# Fitting an antibody to the charged loops of a thiamine-binding protein

A surface made largely of loops, with acidic and basic side chains close together, poses an awkward chemical problem. A binder must replace the water around those charges and backbone groups, yet a charge that suits one neighbor may repel the next. Here that surface belongs to a thiamine-binding protein domain-containing protein from the TACK archaea, and the binder is an antibody Fv.

The target: MVHAEISIYPMGTQSTSASFYIAKSIEAIRGLEGVRHEITPMGTLLEARTLGEIFEAADMMCEAVHNLGVGRVEVVLKVDSRRDKAQSMDDKMGSVKKHLGQDI

The starting Fv: VH: EVKLLESGGGLVQPGGSLKLSCAASGFDVGRGLLNWVRQAPGKGLEWIGEIRAIRGKTNYTPSLKDKFIISRDNAKNTLYLQMIKVRSEDTALYYCVRLTSDYWSLISWGQGTLVTVSA VL: QAVVTQESALTTSPGETVTLTCRSSTGAVADGYYVNWVQEKPDHLFTGLIGGTNYRIPGVPARFSGSLIGDKAALTITGAQTEDEAIYFCALIAPDYIVFGGGTKLTVL

Structure prediction before any mutation:
Amino acid sequence: MVHAEISIYPMGTQSTSASFYIAKSIEAIRGLEGVRHEITPMGTLLEARTLGEIFEAADMMCEAVHNLGVGRVEVVLKVDSRRDKAQSMDDKMGSVKKHLGQDI
Amino acid sequence: EVKLLESGGGLVQPGGSLKLSCAASGFDVGRGLLNWVRQAPGKGLEWIGEIRAIRGKTNYTPSLKDKFIISRDNAKNTLYLQMIKVRSEDTALYYCVRLTSDYWSLISWGQGTLVTVSA
Amino acid sequence: QAVVTQESALTTSPGETVTLTCRSSTGAVADGYYVNWVQEKPDHLFTGLIGGTNYRIPGVPARFSGSLIGDKAALTITGAQTEDEAIYFCALIAPDYIVFGGGTKLTVL
Repeated sequence: MVHAEISIYPMGTQSTSASFYIAKSIEAIRGLEGVRHEITPMGTLLEARTLGEIFEAADMMCEAVHNLGVGRVEVVLKVDSRRDKAQSMDDKMGSVKKHLGQDI
Repeated sequence: EVKLLESGGGLVQPGGSLKLSCAASGFDVGRGLLNWVRQAPGKGLEWIGEIRAIRGKTNYTPSLKDKFIISRDNAKNTLYLQMIKVRSEDTALYYCVRLTSDYWSLISWGQGTLVTVSA
Repeated sequence: QAVVTQESALTTSPGETVTLTCRSSTGAVADGYYVNWVQEKPDHLFTGLIGGTNYRIPGVPARFSGSLIGDKAALTITGAQTEDEAIYFCALIAPDYIVFGGGTKLTVL
């Protein structure tokens, strides 16, 4: 599985609220089978079987923001491509919690 | 509420061709991750291939890639399997199967359509 | 592609716990795959039971659970019932393919 975290920054808008643009970007991939997403305070977690699907999901999300009339979008995409172990987004958080201790 | 209904099976002679259909309801085929799977008489399951939502990319079991073409018609909400130069070993029940990315589950199975290849 | 191995047959009794296993020729099942479990009943009726290795598909009885045991995937039926007599397939979800095991015939006597 391939995992990513994507943060999308619309540039030059008159609104300081990014939540509208982020919501629209997530709508672009909602219900799209082959990409799982989870919203976080700092961005959106993505999971797919291949790198290509992660990149296509990111492209769709960015395009949704452009289609709202945003001329410039900055994207931070952190990708973890792992072929030696099947690991879900939940498993990644469980591993960190295990190293921090059970009640944190 | 998701339903998959295969059709187009029947009797076909060796060397012939046949196109199977899978009518979908309850979801959009163009946004779905769909598969063809077959079961020959007295045998287990064999994955034929998939079509993905993103760009309609297809992947096949390597030994089968020259025998089958998977396609879809989003306007008709239908998945297709084109069978090419069939042989007796292609006699099987053919199923369309939906894989959802929510927990990567083979969540919906059709009832199957029978293809019989006989001289 | 991987060769997927399952027990060919198992016998259990009503009320007993039975565990079916699924092994990959490429190594530990958790290394590169999500596991599915599928039930085949007469006549060729297929029903998904478990996806994502341990996720029970909605509508599947709670007696069915999926897990990892060492290098294998496992389907456990806790308190088997006579209607659980069926063939059970595991499927490995890889990046570009899906591969099925040979199936396990479960008999409930």

Every structure and binding outcome here is a computer prediction, with nothing measured. Numbering runs sequentially along each chain. Antibody residues are marked heavy or light, and unmarked residues are the target's. Each variant is built on, and compared with, the working design, the best so far.

## The CDR3 loops and their neighbors

With heavy L33F, L99F and W104Y, the predicted grip on the target loosens. Heavy Trp104 originally lies against Met1, Gly34, Ala48 and Arg49 and hydrogen-bonds to Glu47, while heavy Leu33 contacts Glu33. A smaller ring might not span the tryptophan's patch, but the variant has no reliable modelled pose, so the cause stays open.

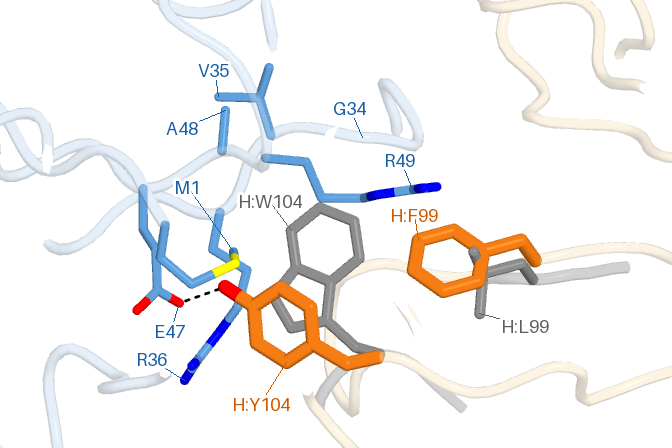
Heavy W104Y and L99F near Met1, Glu47 and Arg49, with old side chains gray, new ones orange and target residues blue. Throughout, dashed lines are the polar contacts of just the one model drawn; some don't hold up in repeat predictions, and the text doesn't count them.

As a result of light P95Q and Y97N, predicted affinity is neither gained nor lost. Light Gln95 rests against Thr50, which the proline only grazes, and light position 97 stays at the fringe of Arg49. The added contact apparently counts for little.

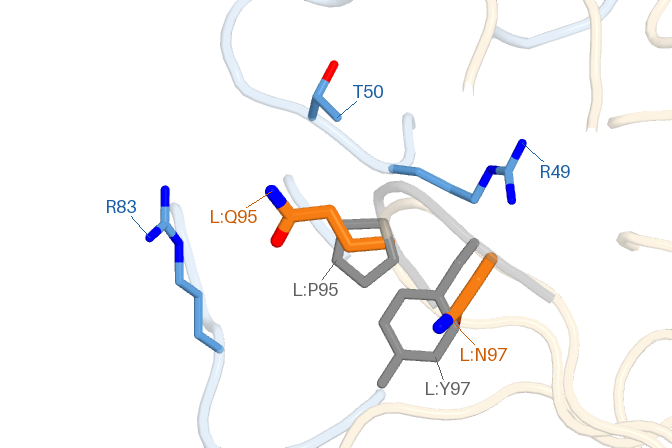
Light P95Q and Y97N beside Arg49, Thr50 and Arg83.

Heavy E50V with light G32F seems to hurt modelled binding. Valine cannot reproduce heavy Glu50's salt bridge to Arg49, and phenylalanine adds bulk where light Gly32 skims the loop from Arg83 to Ala86. Either could matter, as no dependable pose emerges.

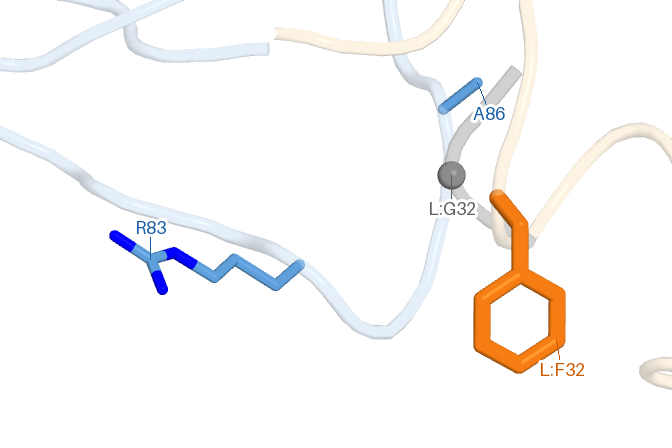
Light G32F near Arg83 and Ala86, with the variant laid onto the earlier design's pose.

Once heavy S101R and light D96N are made, the binder is expected to hold more loosely. Heavy Ser101 sits against Gly34, where arginine may lack room, while light Asp96 only brushes Thr50. With the variant's placement uncertain, crowding remains a guess.

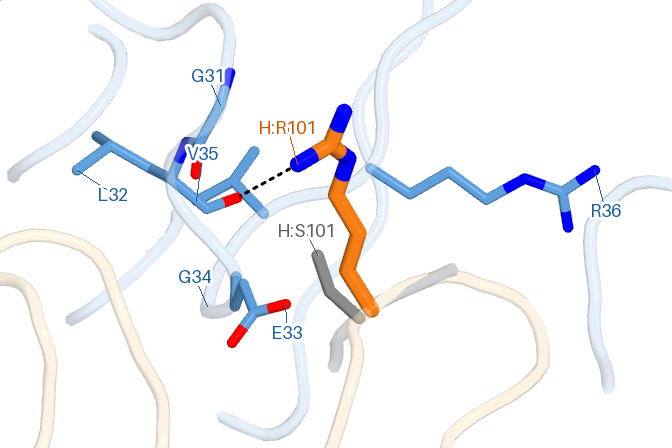
Heavy S101R beside the target stretch from Gly31 to Arg36.

Heavy L99N with light D31E appears inconsequential for predicted binding. Heavy position 99 stays marginal, and light Glu31 lies against Asp84 as the aspartate does. The working design is still the starting one.

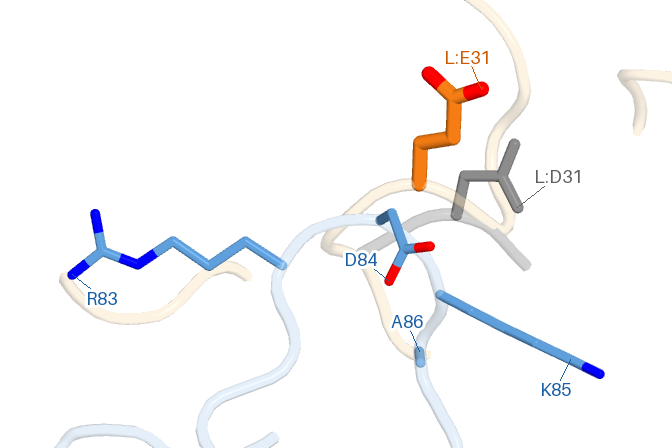
Light D31E beside Arg83, Asp84, Lys85 and Ala86.

## Around Glu33, Arg49 and Asp90

If heavy G32A, heavy L33D and light T53R are introduced, the predicted verdict is a large improvement. Heavy Asp33 keeps the leucine's contacts with Glu33 and adds a hydrogen bond to the backbone of Gly34. Light Arg53, replacing a threonine with no stable contact, hydrogen-bonds to Ser88 and forms a salt bridge with Asp90, despite nearby Arg36. Heavy Ala32 remains peripheral.

The new polar pairings plausibly explain the gain, though no substitution is tested alone. All three enter the working design.

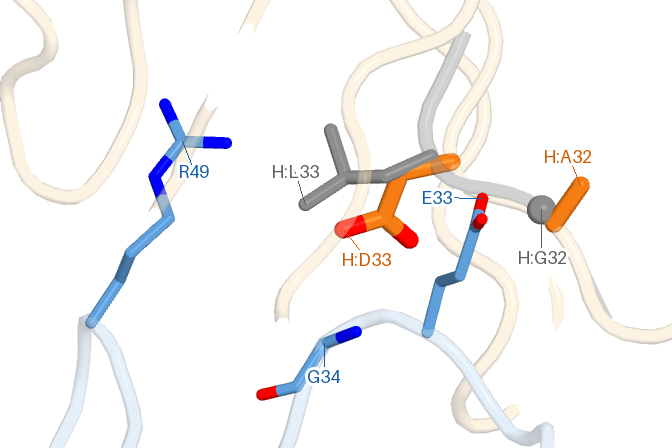
Heavy L33D and G32A near Glu33, Gly34 and Arg49.

With heavy L99Y, heavy D102G and light P95A, the modelled grip slackens. Heavy Tyr99 now presses on Arg49, and heavy Gly102 preserves a backbone hydrogen bond to Arg36. However, light Ala95 lacks the bond that the proline's backbone makes to Arg49 in the working design. Heavy Asp33 also trades its Glu33 contacts for a salt bridge to Arg49, near like-charged Glu53, perhaps a poor exchange.

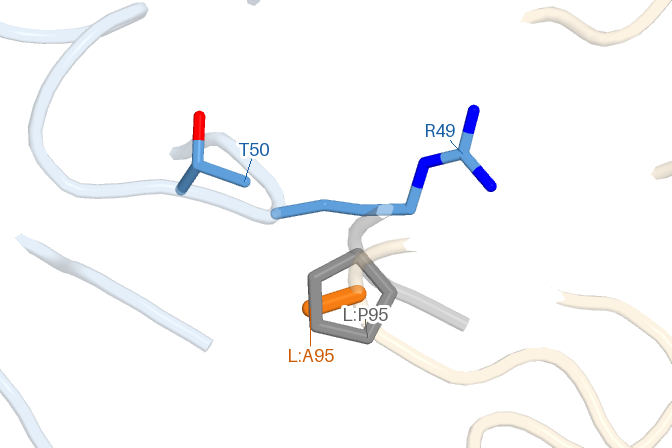
Light P95A beside Arg49 and Thr50.

## The light chain rim and the Glu56 helix

Predicted affinity rises as a result of heavy R55K and light P95R. Heavy Lys55 retains the salt bridge to Glu56 but drops the one to Asp59. Light Arg95 lies along Thr50, giving up a backbone bond to Arg49 and approaching positively charged Arg83. These contacts do not readily explain the gain. Both substitutions are carried forward.

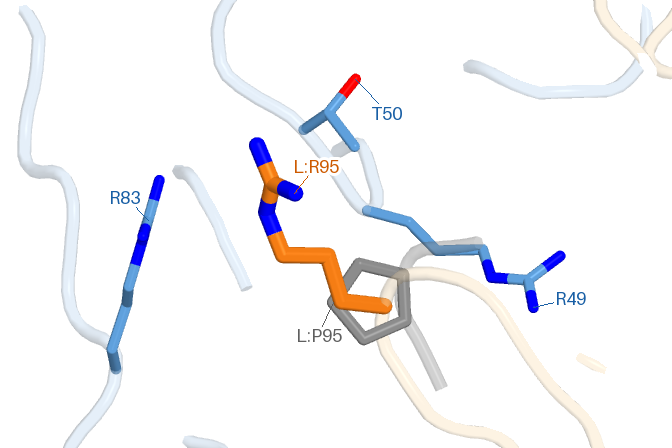
Light P95R near Arg49, Thr50 and Arg83.

Light Y34L with A94G seems to help predicted binding. Light Leu34 gives up the tyrosine's hydrogen bond to Glu47 but nestles against both Met1 and Ala86, while light Gly94 keeps the backbone bond to Arg49. Heavy Trp104 regains contact with Met1, heavy Asp33 pairs with Arg49, and light Asp31 bonds backbone to backbone with Lys85. Smaller residues may let the loops settle closer. The working design takes both.

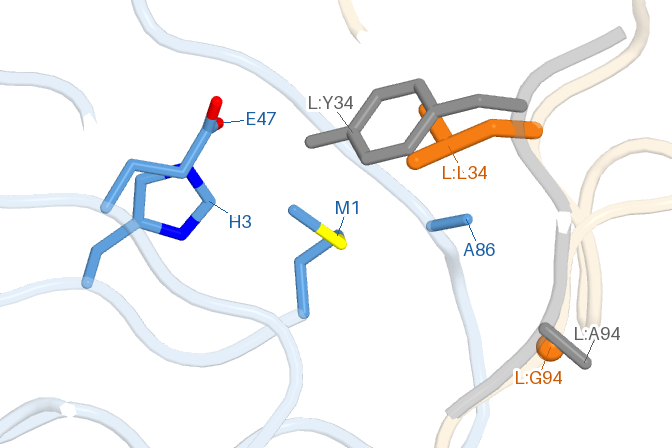
Light Y34L and A94G near Met1, His3, Glu47 and Ala86.

Once light G32S, L34F and R95L are made, the binder is expected to grip far more loosely. Light Ser32 still only skims Ala86, light Phe34 keeps the leucine's partners, and light Leu95 leaves Thr50 for Met1 and Arg49. Backbone bonds from light Ala30 to Ala86 and light Asp31 to Lys85 disappear, suggesting that added bulk displaces CDR-L1.

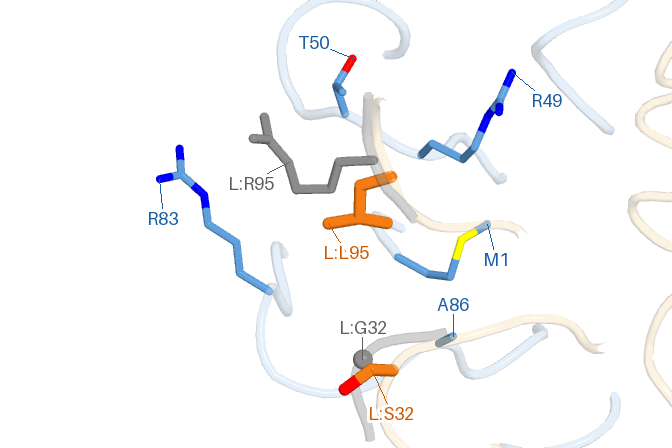
Light R95L and G32S near Met1, Arg49, Thr50, Arg83 and Ala86.

Heavy I54Y with light Y33F appears detrimental to modelled binding. Heavy Ile54 fits between Leu32, Gly34 and Val35 and the helix bearing Glu53 and Glu56. The tyrosine touches only the helix side, and heavy Lys55 loses its salt bridge to Glu56. Light position 33 stays peripheral, so a poorly fitting ring at heavy 54 is the likelier cause.

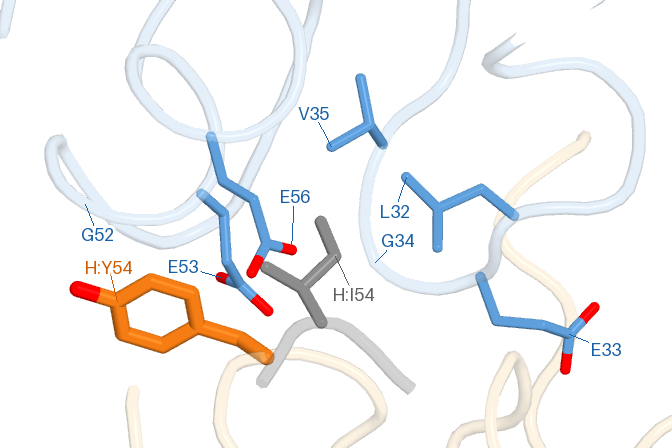
Heavy I54Y among Leu32, Gly34, Val35, Glu53 and Glu56.

## The Glu33 loop and the Arg49 region

If heavy A53V and light R95Q are introduced, the forecast is severe impairment. Heavy Val53 contacts Leu32 in place of Glu33, and heavy Asp33 loses its hold on Glu33 too. Light Gln95 trades contact with Thr50 and Arg83 for a hydrogen bond to Arg49's backbone. Glutamine looks harmless in the earlier variant replacing proline, so the loss may reflect arginine's absence, crowding by valine, or both.

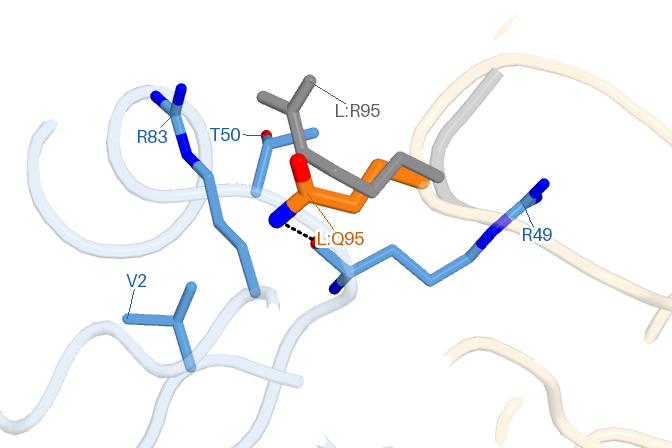
Light R95Q near Arg49, Thr50 and Arg83.

With heavy A32K and light R95D, the computed grip weakens. Heavy Lys32 reaches Glu33 and the backbone of Gly31, but heavy Ala53 slips off Glu33. Light Asp95 might seem a natural partner for Arg83, yet it forms no salt bridge and hardly reaches Arg49 or Thr50. Reach may matter more here than charge.

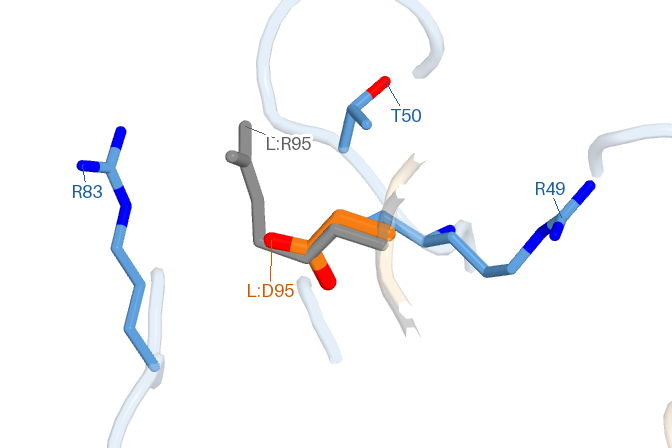
Light R95D near Arg49, Thr50 and Arg83.

Heavy R98Y and S101N result in a loss of predicted affinity. Heavy Tyr98 offers Glu33 a hydrogen bond in place of a salt bridge. Heavy Asn101 keeps the serine's bond to Val35 and adds bonds to Leu32 and Glu33, while heavy Asp33 loses its backbone bond to Glu33. The extra hydrogen bonds seem not to make up for these losses.

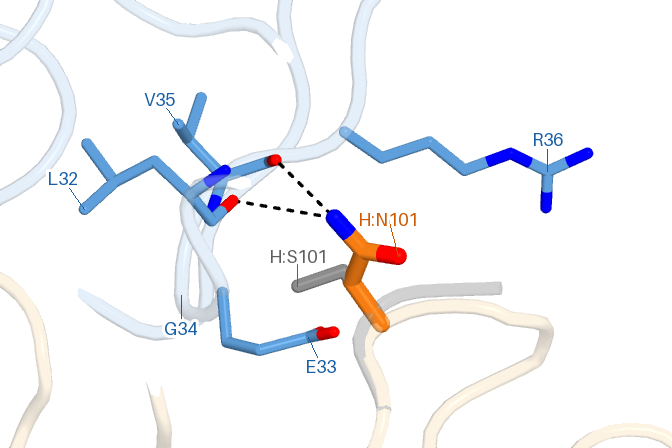
Heavy S101N beside the target stretch from Leu32 to Arg36.

The combination of heavy K55L, heavy L99F and light I93R seems to hurt modelled binding badly. Heavy Leu55 touches Glu56 but cannot pair with its charge. Heavy Phe99 moves against Arg49, and light Arg93 puts a positive charge where isoleucine rests on that same arginine. Heavy Glu50's salt bridge to Arg49 and heavy Asp33's bond to Gly34 vanish. Lost charge pairing and new repulsion probably both contribute.

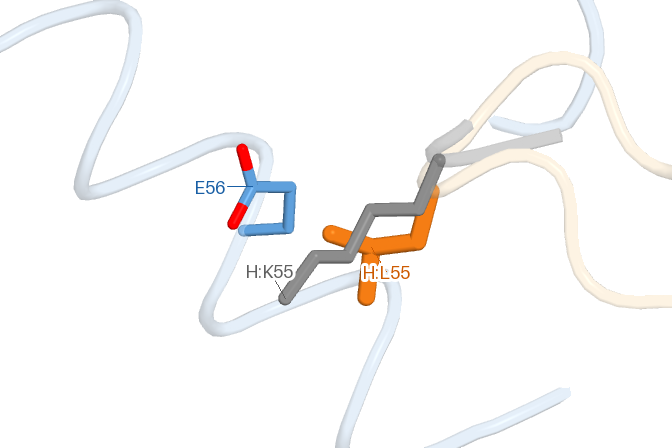
Heavy K55L beside Glu56.

## The interface as a whole

The best design carries heavy G32A, L33D and R55K with light Y34L, T53R, A94G and P95R. It is predicted to bind far better than the start, with a confidently modelled interface.

Its sequence: VH: EVKLLESGGGLVQPGGSLKLSCAASGFDVGRADLNWVRQAPGKGLEWIGEIRAIKGKTNYTPSLKDKFIISRDNAKNTLYLQMIKVRSEDTALYYCVRLTSDYWSLISWGQGTLVTVSA VL: QAVVTQESALTTSPGETVTLTCRSSTGAVADGYLVNWVQEKPDHLFTGLIGGRNYRIPGVPARFSGSLIGDKAALTITGAQTEDEAIYFCALIGRDYIVFGGGTKLTVL

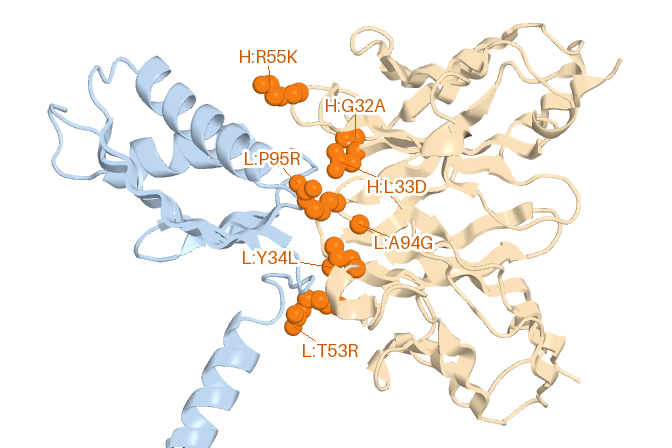
The final complex, with the target pale blue, the binder pale orange and side chains that differ from the start as orange spheres.

Because substitutions come in groups, preferences at individual positions are inferences. The predictions favor matched charges: acids at heavy 33 and 50 for Arg49, and bases at heavy 98 for Glu33, heavy 52 for Glu53, heavy 55 for Glu56 and light 53 for Asp90. They also favor a long arginine at light 95, despite its closeness to Arg83.

Between those charges, the modelled interface relies on tryptophan at heavy 104 spanning Met1 to Arg49, and on aliphatic side chains at heavy 54, light 34 and light 93. Small residues at heavy 53, heavy 101, light 32 and light 94 appear to leave room for backbone hydrogen bonds, including those of heavy Arg31 to the Glu33 loop and light Ala30 and Asp31 to the Ala86 loop. The predictions argue against extra bulk at those close approaches, aromatic rings at heavy 54 or 99, another positive charge beside Arg49, and neutral replacements for the salt bridges to Glu33, Arg49 and Glu56.